# Side-chain swaps in a nanobody against a rhodanese-related sulfurtransferase

The target was a rhodanese-related sulfurtransferase from Rhodobacterales, or possibly one domain of it.

Target sequence: MTNYQLPNISAEDAIAALNTSQPPVLIDVRKEQARGAIGVQGAIWINPMTLDHQQASAMPRGSTLIYCVHGHEVSQFACALARIHGVDAKYVIGGFAALAATGARMEDFA

The site ran along a loop bearing Ile44 and Ile46, through a helical stretch with Gln54, Gln55, Ser57 and Ala58, and into the loop from Met59 to Gly62. Val25 lay alongside on a strand. The binder was a nanobody of 112 residues, numbered sequentially rather than by an antibody scheme.

Starting binder: EVQLVESGGGLVQAGGSLRLSCVASGITLGNHVTAWYRQPPGNERDWVATIHRPRTDIADSVKGRFTVSRDNAKNTLYLQMNSLEPEDTATYYCWDLQTQIWGQGTLVTVSS

The predicted pose of the binder on its target:
């Protein structure tokens, strides 16, 4: 029996892709209370509690990486929703925690 | 506060061209994901185009005829519409993903 998984990417490969001349779009779907003051540089935050088909319909269609805190339900939901609208989306295995541990560049929010 | 203001709509004959503008205030569009939607009379809003640094995405129904661009110095989003058809008649709205703010819309009427 084959386990289905949505398209995904390791933190190492995500960081490598982000450092290219044509990086993927990076979307942060951590719940507002879980974000803290720091996120991966260049990420676009989308509130997962309000994410719906209308927001997903406007997402960029190219390579898009989506992360939540640990790469579980929230980023996988966002990834599945984005893919329904034709986005080439992958979720990041291990989420923000893995990206931070692997050395992703960070930026502060106010 | 954030505002998006569309302009450039009007009456145009089939086969003609029109360029819509959406001027943003209260935000700098830089890294924002912004989009055009349209609402034909009596119908729901349909996605038309998205732009996010330098990538653009265009709905299949208008691909090859419409293009989207942005002038960051003017903080303005554009929709270039060519080879217009009567079914392109709609109110066109710009929208910002991060703020979820809509513009007021600009009416485009394409006559045969």
């Amino acid at each position: 029996m084959t386990n289905y998984q949505l398209p995904n990417i390791s933190a190492e490969d995500a960081i490598a892709a982000l450092n290219t001349s044509q990086p993927p779009v990076l979307i942060d779907v951590r719940k507002e209370q879980a974000r803290g003051a720091i996120g991966v540089q260049g990420a676009i935050w989308i509130n997962p509690m309000t994410l719906d088909h209308q927001q997903a319909s406007a997402m960029p269609r190219g390579s898009t990486l989506i992360y939540c805190v640990h790469g579980h339900e929230v980023s996988q939901f966002a990834c599945a929703l984005a893919r329904i609208h034709g986005v080439d989306a992958k979720y990041v295995i291990g989420g923000f925690a893995a990206l931070a541990a692997t050395g992703a560049r960070m930026e502060d929010f106010a | 506060e954030v505002q998006l203001v569309e302009s450039g709509g009007g009456l145009v004959q089939a086969g003609g061209s029109l360029r819509l503008s959406c001027v943003a205030s209260g935000i700098t569009l830089g890294n924002h994901v912004t989009a055009w939607y349209r609402q034909p009379p009596g119908n729901e809003r349909d996605w038309v185009a998205t732009i996010h640094r330098p990538r653009t995405d265009i709905a299949d129904s208008v691909k090859g005829r419409f293009t989207v661009s942005r002038d960051n110095a003017k903080n303005t989003l554009y929709l270039q519409m060519n080879s217009l058809e009567p079914e392109d008649t709609a109110t066109y709205y710009c929208w910002d993903l991060q703020t979820q703010i809509w513009g007021q819309g600009t009416l485009v009427t394409v006559s045969s």

All structures and changes in binding described here were computed, and none was measured. Each mutant carried one swap in the binder and was compared with the working design, the best one up to that point.

## CDR3 against the target's helix

W95I probably left the binder holding the target far less tightly. Trp95, in CDR3, had rested against the target's Gln55 and Ala58, and with isoleucine there no reliable complex could be modelled. I would infer that a short, branched side chain could not replace the flat face that the ring presented to the helix. Trp95 stayed.

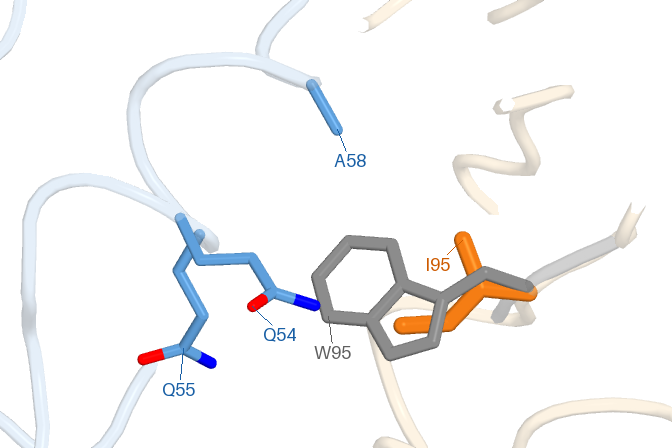
W95I beside the target's Gln54, Gln55 and Ala58, with the old side chain in gray, the new one in orange and target residues in blue. In every panel, a dashed line is a polar contact in that particular model; the text counts only contacts that most of the models share.

## The CDR2 loop

The P54G mutant was predicted to bind more strongly than the starting design. Neither proline nor glycine at this CDR2 position kept steady contact with the target, so contacts did not explain the gain. Glycine permits backbone angles that proline forbids, which may have let the loop settle more comfortably. This became the working design.

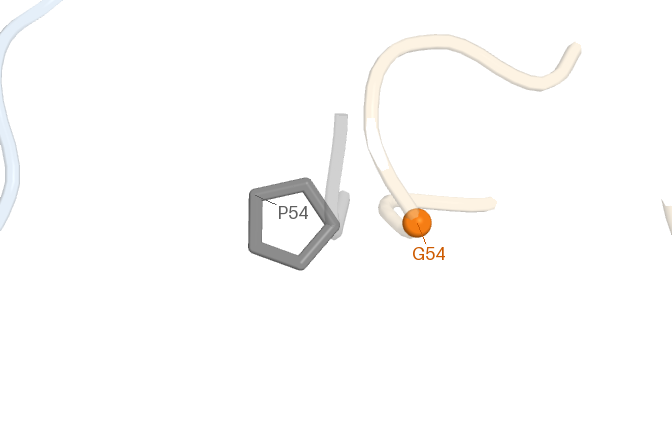
P54G in close-up, with no target residue near enough to be drawn.

T50K was expected to cost a great deal of affinity. The binder's Thr50, at the start of CDR2, had hydrogen-bonded to the backbone of the target's Ala58 and packed against that residue. The lysine mutant gave no trustworthy pose. A long, charged chain presumably fitted poorly where a small hydroxyl-bearing one had reached the main chain, and threonine was kept.

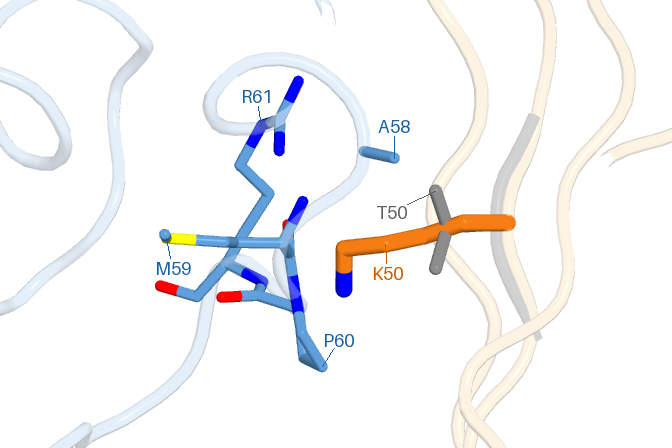
T50K with the target's Ala58, Met59, Pro60 and Arg61.

## CDR3 beside the target's Ile46

With L97T, predicted binding fell sharply. Leu97 in CDR3 had lain against the target's Ile46 and Gln55, whereas the threonine mutant could not be placed with confidence. Threonine is shorter and partly polar, so it likely gave up the hydrophobic cover that suited Ile46. The swap was dropped.

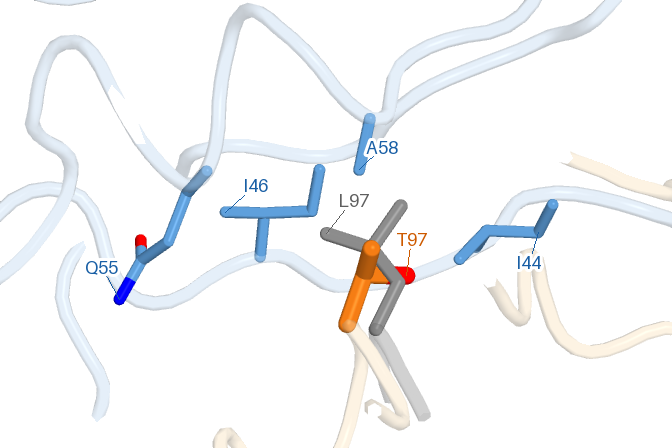
L97T with the target's Ile44, Ile46, Gln55 and Ala58.

## The rim of the site

I'd call R55D a predicted loss for binding. The binder's Arg55, in CDR2, had only grazed the target's Arg61 and Gly62, and aspartate made no lasting contact. An acid near Arg61 might look attractive on paper, but no salt bridge appeared in the model. Arginine stayed.

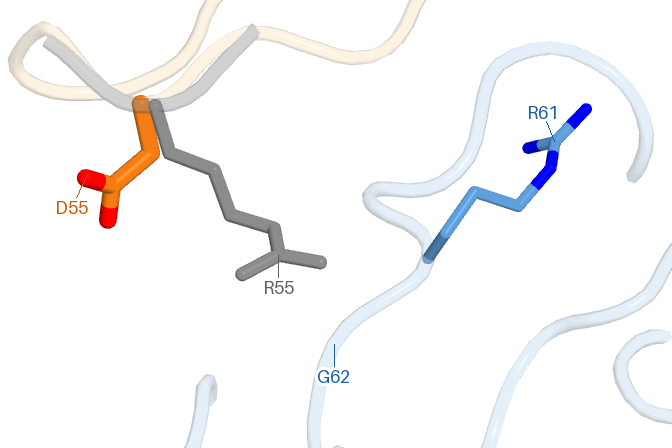
R55D near the target's Arg61 and Gly62.

N31L probably left the binder holding on about as tightly as before. Asn31 in CDR1 had brushed the target's Gly42 and Ile44, while leucine found no steady partner, so the added hydrophobic surface apparently went unused. Elsewhere, the binder's Tyr37 lost its hydrogen bond to the target's Ala58 backbone, and its Gln100 came off the target's Gln55. The working design kept Asn31.

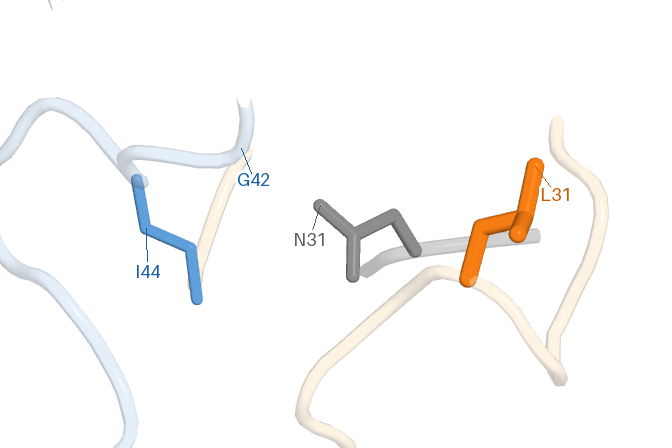
N31L near the target's Gly42 and Ile44.

## Around the target's Ala58 and Pro60

The T50P mutant was predicted to bind far more weakly than the working design. No credible pose remained once the binder's Thr50, with its hydrogen bond and packing against the target's Ala58, was gone. Proline has no hydrogen-bond donor and can also distort a strand. Taken with lysine, this suggested a need for a small side chain with a hydroxyl, and Thr50 was retained.

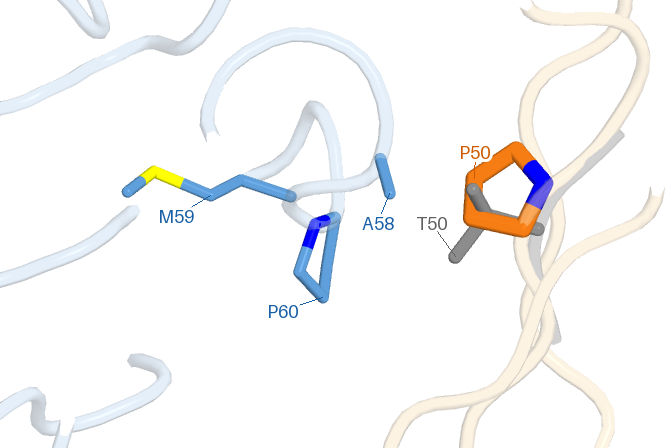
T50P with the target's Ala58, Met59 and Pro60.

V33I was expected to gain affinity. Val33 in CDR1 had packed against the target's Pro60, and isoleucine kept that contact while also reaching the target's Ile44. The extra carbon seemed to bridge these hydrophobic residues without sacrificing valine's branching next to the backbone. Although the binder's Gln100 lost its packing on the target's Gln55, the mutant became the working design, now carrying P54G and V33I.

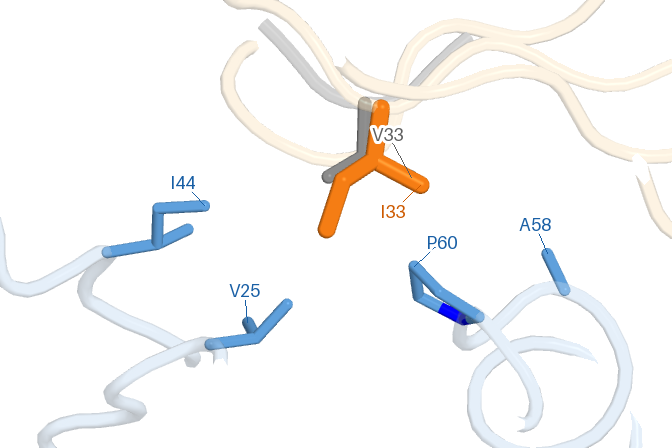
V33I with the target's Val25, Ile44, Ala58 and Pro60.

## CDR2 along the target's Arg61 and Gly62

With D57N, computed binding dropped steeply. Asp57 in CDR2 had hydrogen-bonded to the backbone of the target's Arg61 and packed against that residue, but the asparagine mutant had no dependable pose. The two side chains are nearly the same size, which pointed to the carboxylate itself, a strong hydrogen-bond acceptor beside a positively charged residue. Aspartate was kept.

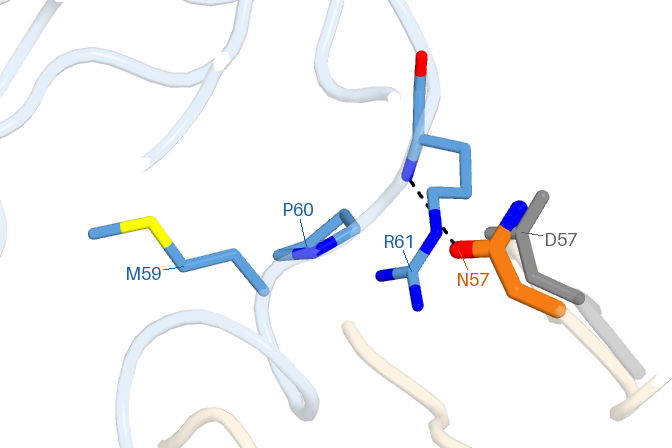
D57N with the target's Met59, Pro60 and Arg61.

I'd call R55Y a heavy loss in predicted binding. In this working design the binder's Arg55 just skimmed the target's Gly62, yet tyrosine left no convincing complex. So faint a contact could not account for so large an effect. A rigid ring may have been hard to accommodate at this edge, and the swap was discarded.

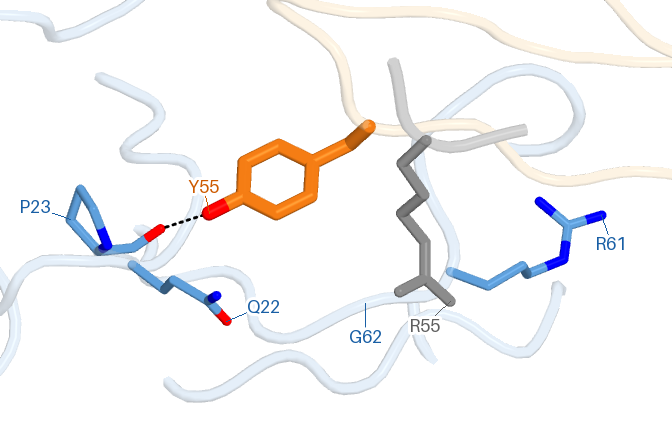
R55Y with the target's Gln22, Pro23, Arg61 and Gly62.

D57V probably left the binder gripping the target far less tightly. Valine had no side-chain oxygen to reproduce the hydrogen bond from the binder's Asp57 to the target's Arg61 backbone, and no reliable pose emerged. Both a polar and a nonpolar neutral replacement had now fared badly, consistent with a need for the acid. Asp57 remained.

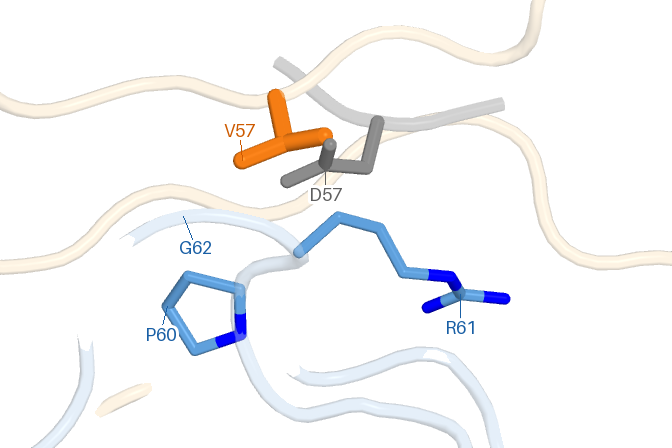
D57V with the target's Pro60, Arg61 and Gly62.

The R55Q mutant was predicted to bind more weakly than the working design. Glutamine lost the light touch that the binder's Arg55 had made on the target's Gly62 and formed nothing steady in its place. Being polar and fairly long was apparently not enough, so arginine stayed.

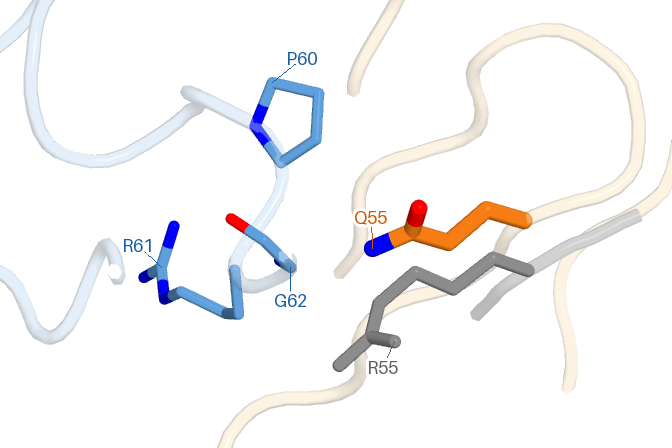
R55Q with the target's Pro60, Arg61 and Gly62.

R55G was expected to lose affinity. Glycine made no steady contact where arginine had grazed the target's Gly62, and the interface shifted further away. The binder's Trp95, Leu97 and Gln100 picked up packing on the target's Gln54, Met59 and Gln55, respectively. However, its framework Tyr37 lost hydrogen bonds to the target's Ser57 and Gln54 backbone, along with packing on Ala58.

Arg55 was kept, having outperformed acidic, aromatic, amide and minimal replacements. Its charge or its influence on the loop may have mattered more than its direct contact.

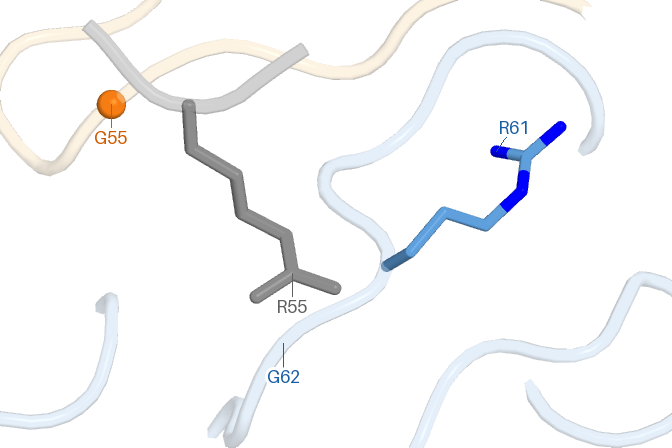
R55G near the target's Arg61 and Gly62.

## CDR2 near the target's Val25

With R53I, predicted binding went down. Neither arginine nor isoleucine at this CDR2 position touched the target steadily, but the neighbouring binder residue His52 lost its packing on the target's Pro60. A branched hydrophobic residue may have nudged the loop out of position. The swap was not carried forward.

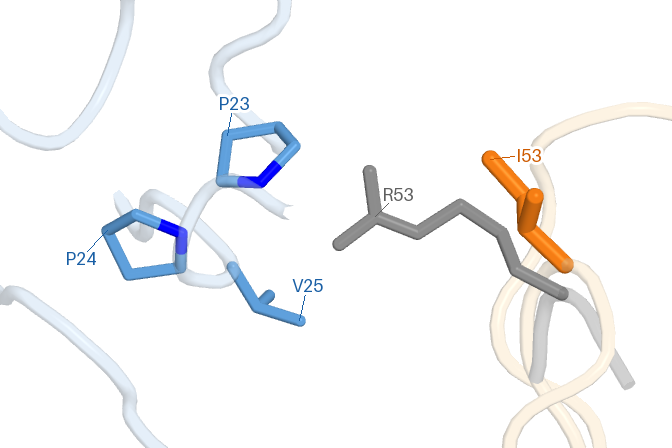
R53I near the target's Pro23, Pro24 and Val25.

I'd call R53H a predicted step down in binding. Histidine, like the binder's original Arg53, made no persistent contact, so the contacts offered no explanation. Both replacements were shorter than arginine and lacked its full positive charge, and either difference could have mattered. Arg53 stayed.

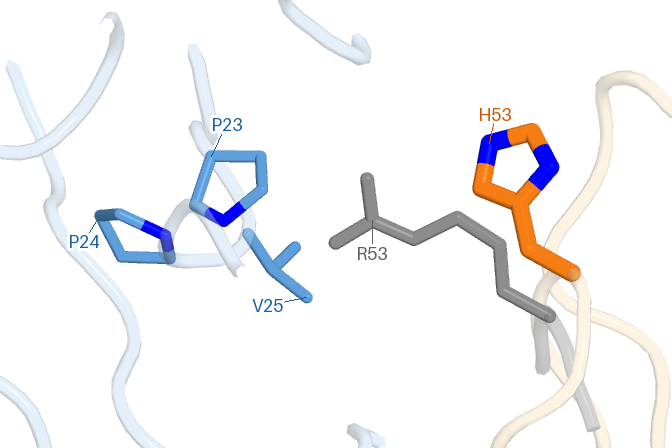
R53H near the target's Pro23, Pro24 and Val25.

## CDR1 between the target's Ile44 and Pro60

I33M probably left the binder attached far less tightly. The binder's Ile33 had spanned the target's Ile44 and Pro60, whereas the methionine mutant could not be positioned with any certainty. Methionine is hydrophobic too, but longer, unbranched and more flexible, so shape seemed to count. Isoleucine was retained.

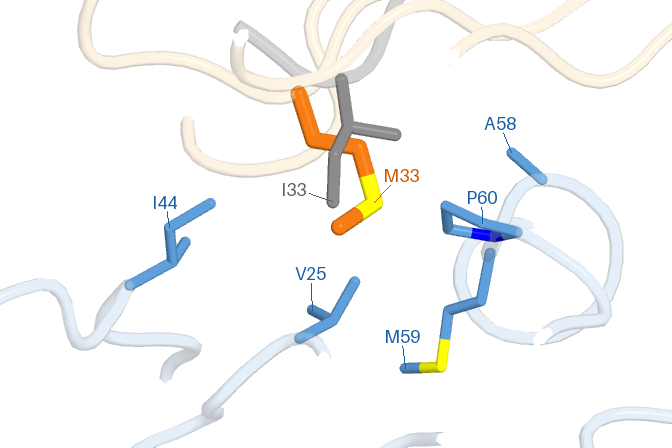
I33M with the target's Val25, Ile44, Ala58, Met59 and Pro60.

The I33L mutant was predicted to bind much more weakly than the working design. Leucine has the same atoms as isoleucine, yet the packing on the target's Ile44 and Pro60 gave way to an unresolved pose. Valine and isoleucine both branch at the beta carbon, while leucine and methionine do not. I would infer that this spot needed bulk close to the backbone, and Ile33 remained.

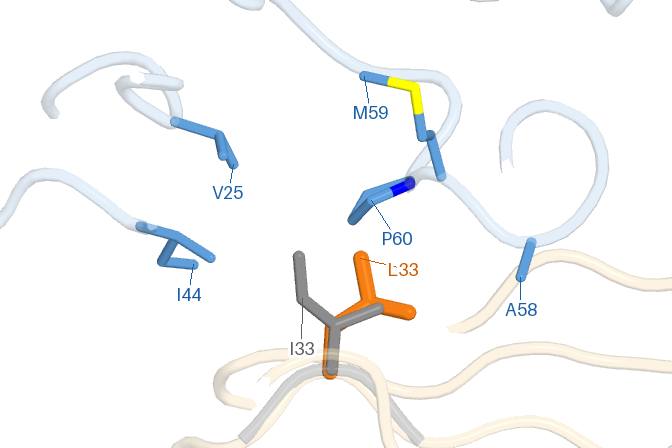
I33L with the target's Val25, Ile44, Ala58, Met59 and Pro60.

## CDR3 over the target's Gln55 and Ala58

W95F was expected to gain a great deal of affinity. Phenylalanine kept the packing that the binder's Trp95 had made on the target's Gln55 and Ala58. The binder's Ala35 now met the target's Ala58, although its Trp47 lost contact with that residue. Framework Arg45 also packed on the target's Gln54 and hydrogen-bonded to it through its own backbone.

The smaller ring plausibly let the helix sit closer while preserving the aromatic face that isoleucine had lacked. The swap was carried forward.

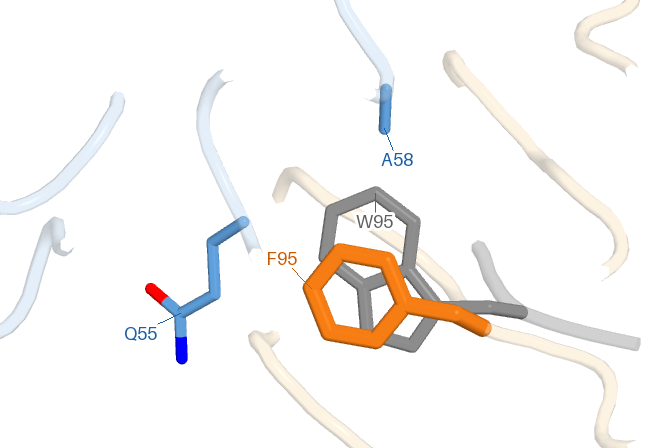
W95F with the target's Gln55 and Ala58.

## What the target wants from a binder

The best design overall combined V33I, P54G and W95F. It was predicted to bind far better than the start, with a confidently modelled interface.

Final binder: EVQLVESGGGLVQAGGSLRLSCVASGITLGNHITAWYRQPPGNERDWVATIHRGRTDIADSVKGRFTVSRDNAKNTLYLQMNSLEPEDTATYYCFDLQTQIWGQGTLVTVSS

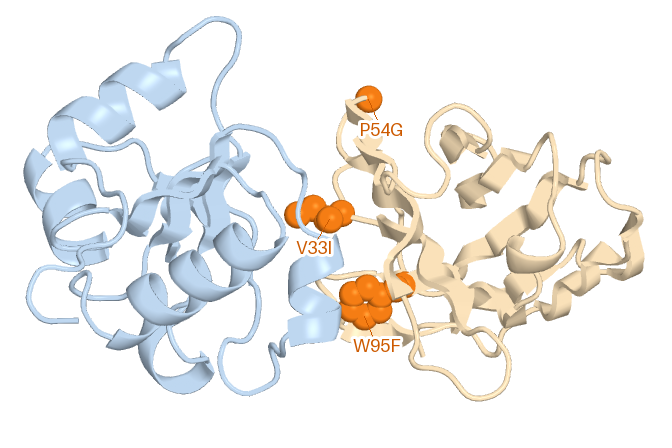
The whole final complex, with the target in pale blue, the binder in pale orange and the side chains that differ from the start as orange spheres.

The predictions favored closely fitted hydrophobic side chains: a compact aromatic at binder position 95 over the target's Gln55 and Ala58, beta-branched Ile33 between its Ile44 and Pro60, and Leu97 against its Ile46. They also favored the binder's Thr50 and Asp57 as hydrogen-bonding partners for the target's backbone at Ala58 and Arg61. In CDR2 they preferred glycine to proline at 54 and arginine at 53 and 55, despite little or no direct contact.

The binder's Tyr37, Arg45, Trp47 and Trp102 flanked the target's helix, His52 covered the target's Val25, Ile44 and Pro60, and Gln100 hydrogen-bonded to the target's Thr50 and Gln55. None of these was swapped, so their preferences remained untested.

The models argued against removing the ring at binder position 95, the hydroxyl at 50 or the acid at 57, and against threonine at 97, tyrosine at 55, and leucine or methionine at 33. Added hydrophobicity at peripheral position 31 brought no predicted benefit.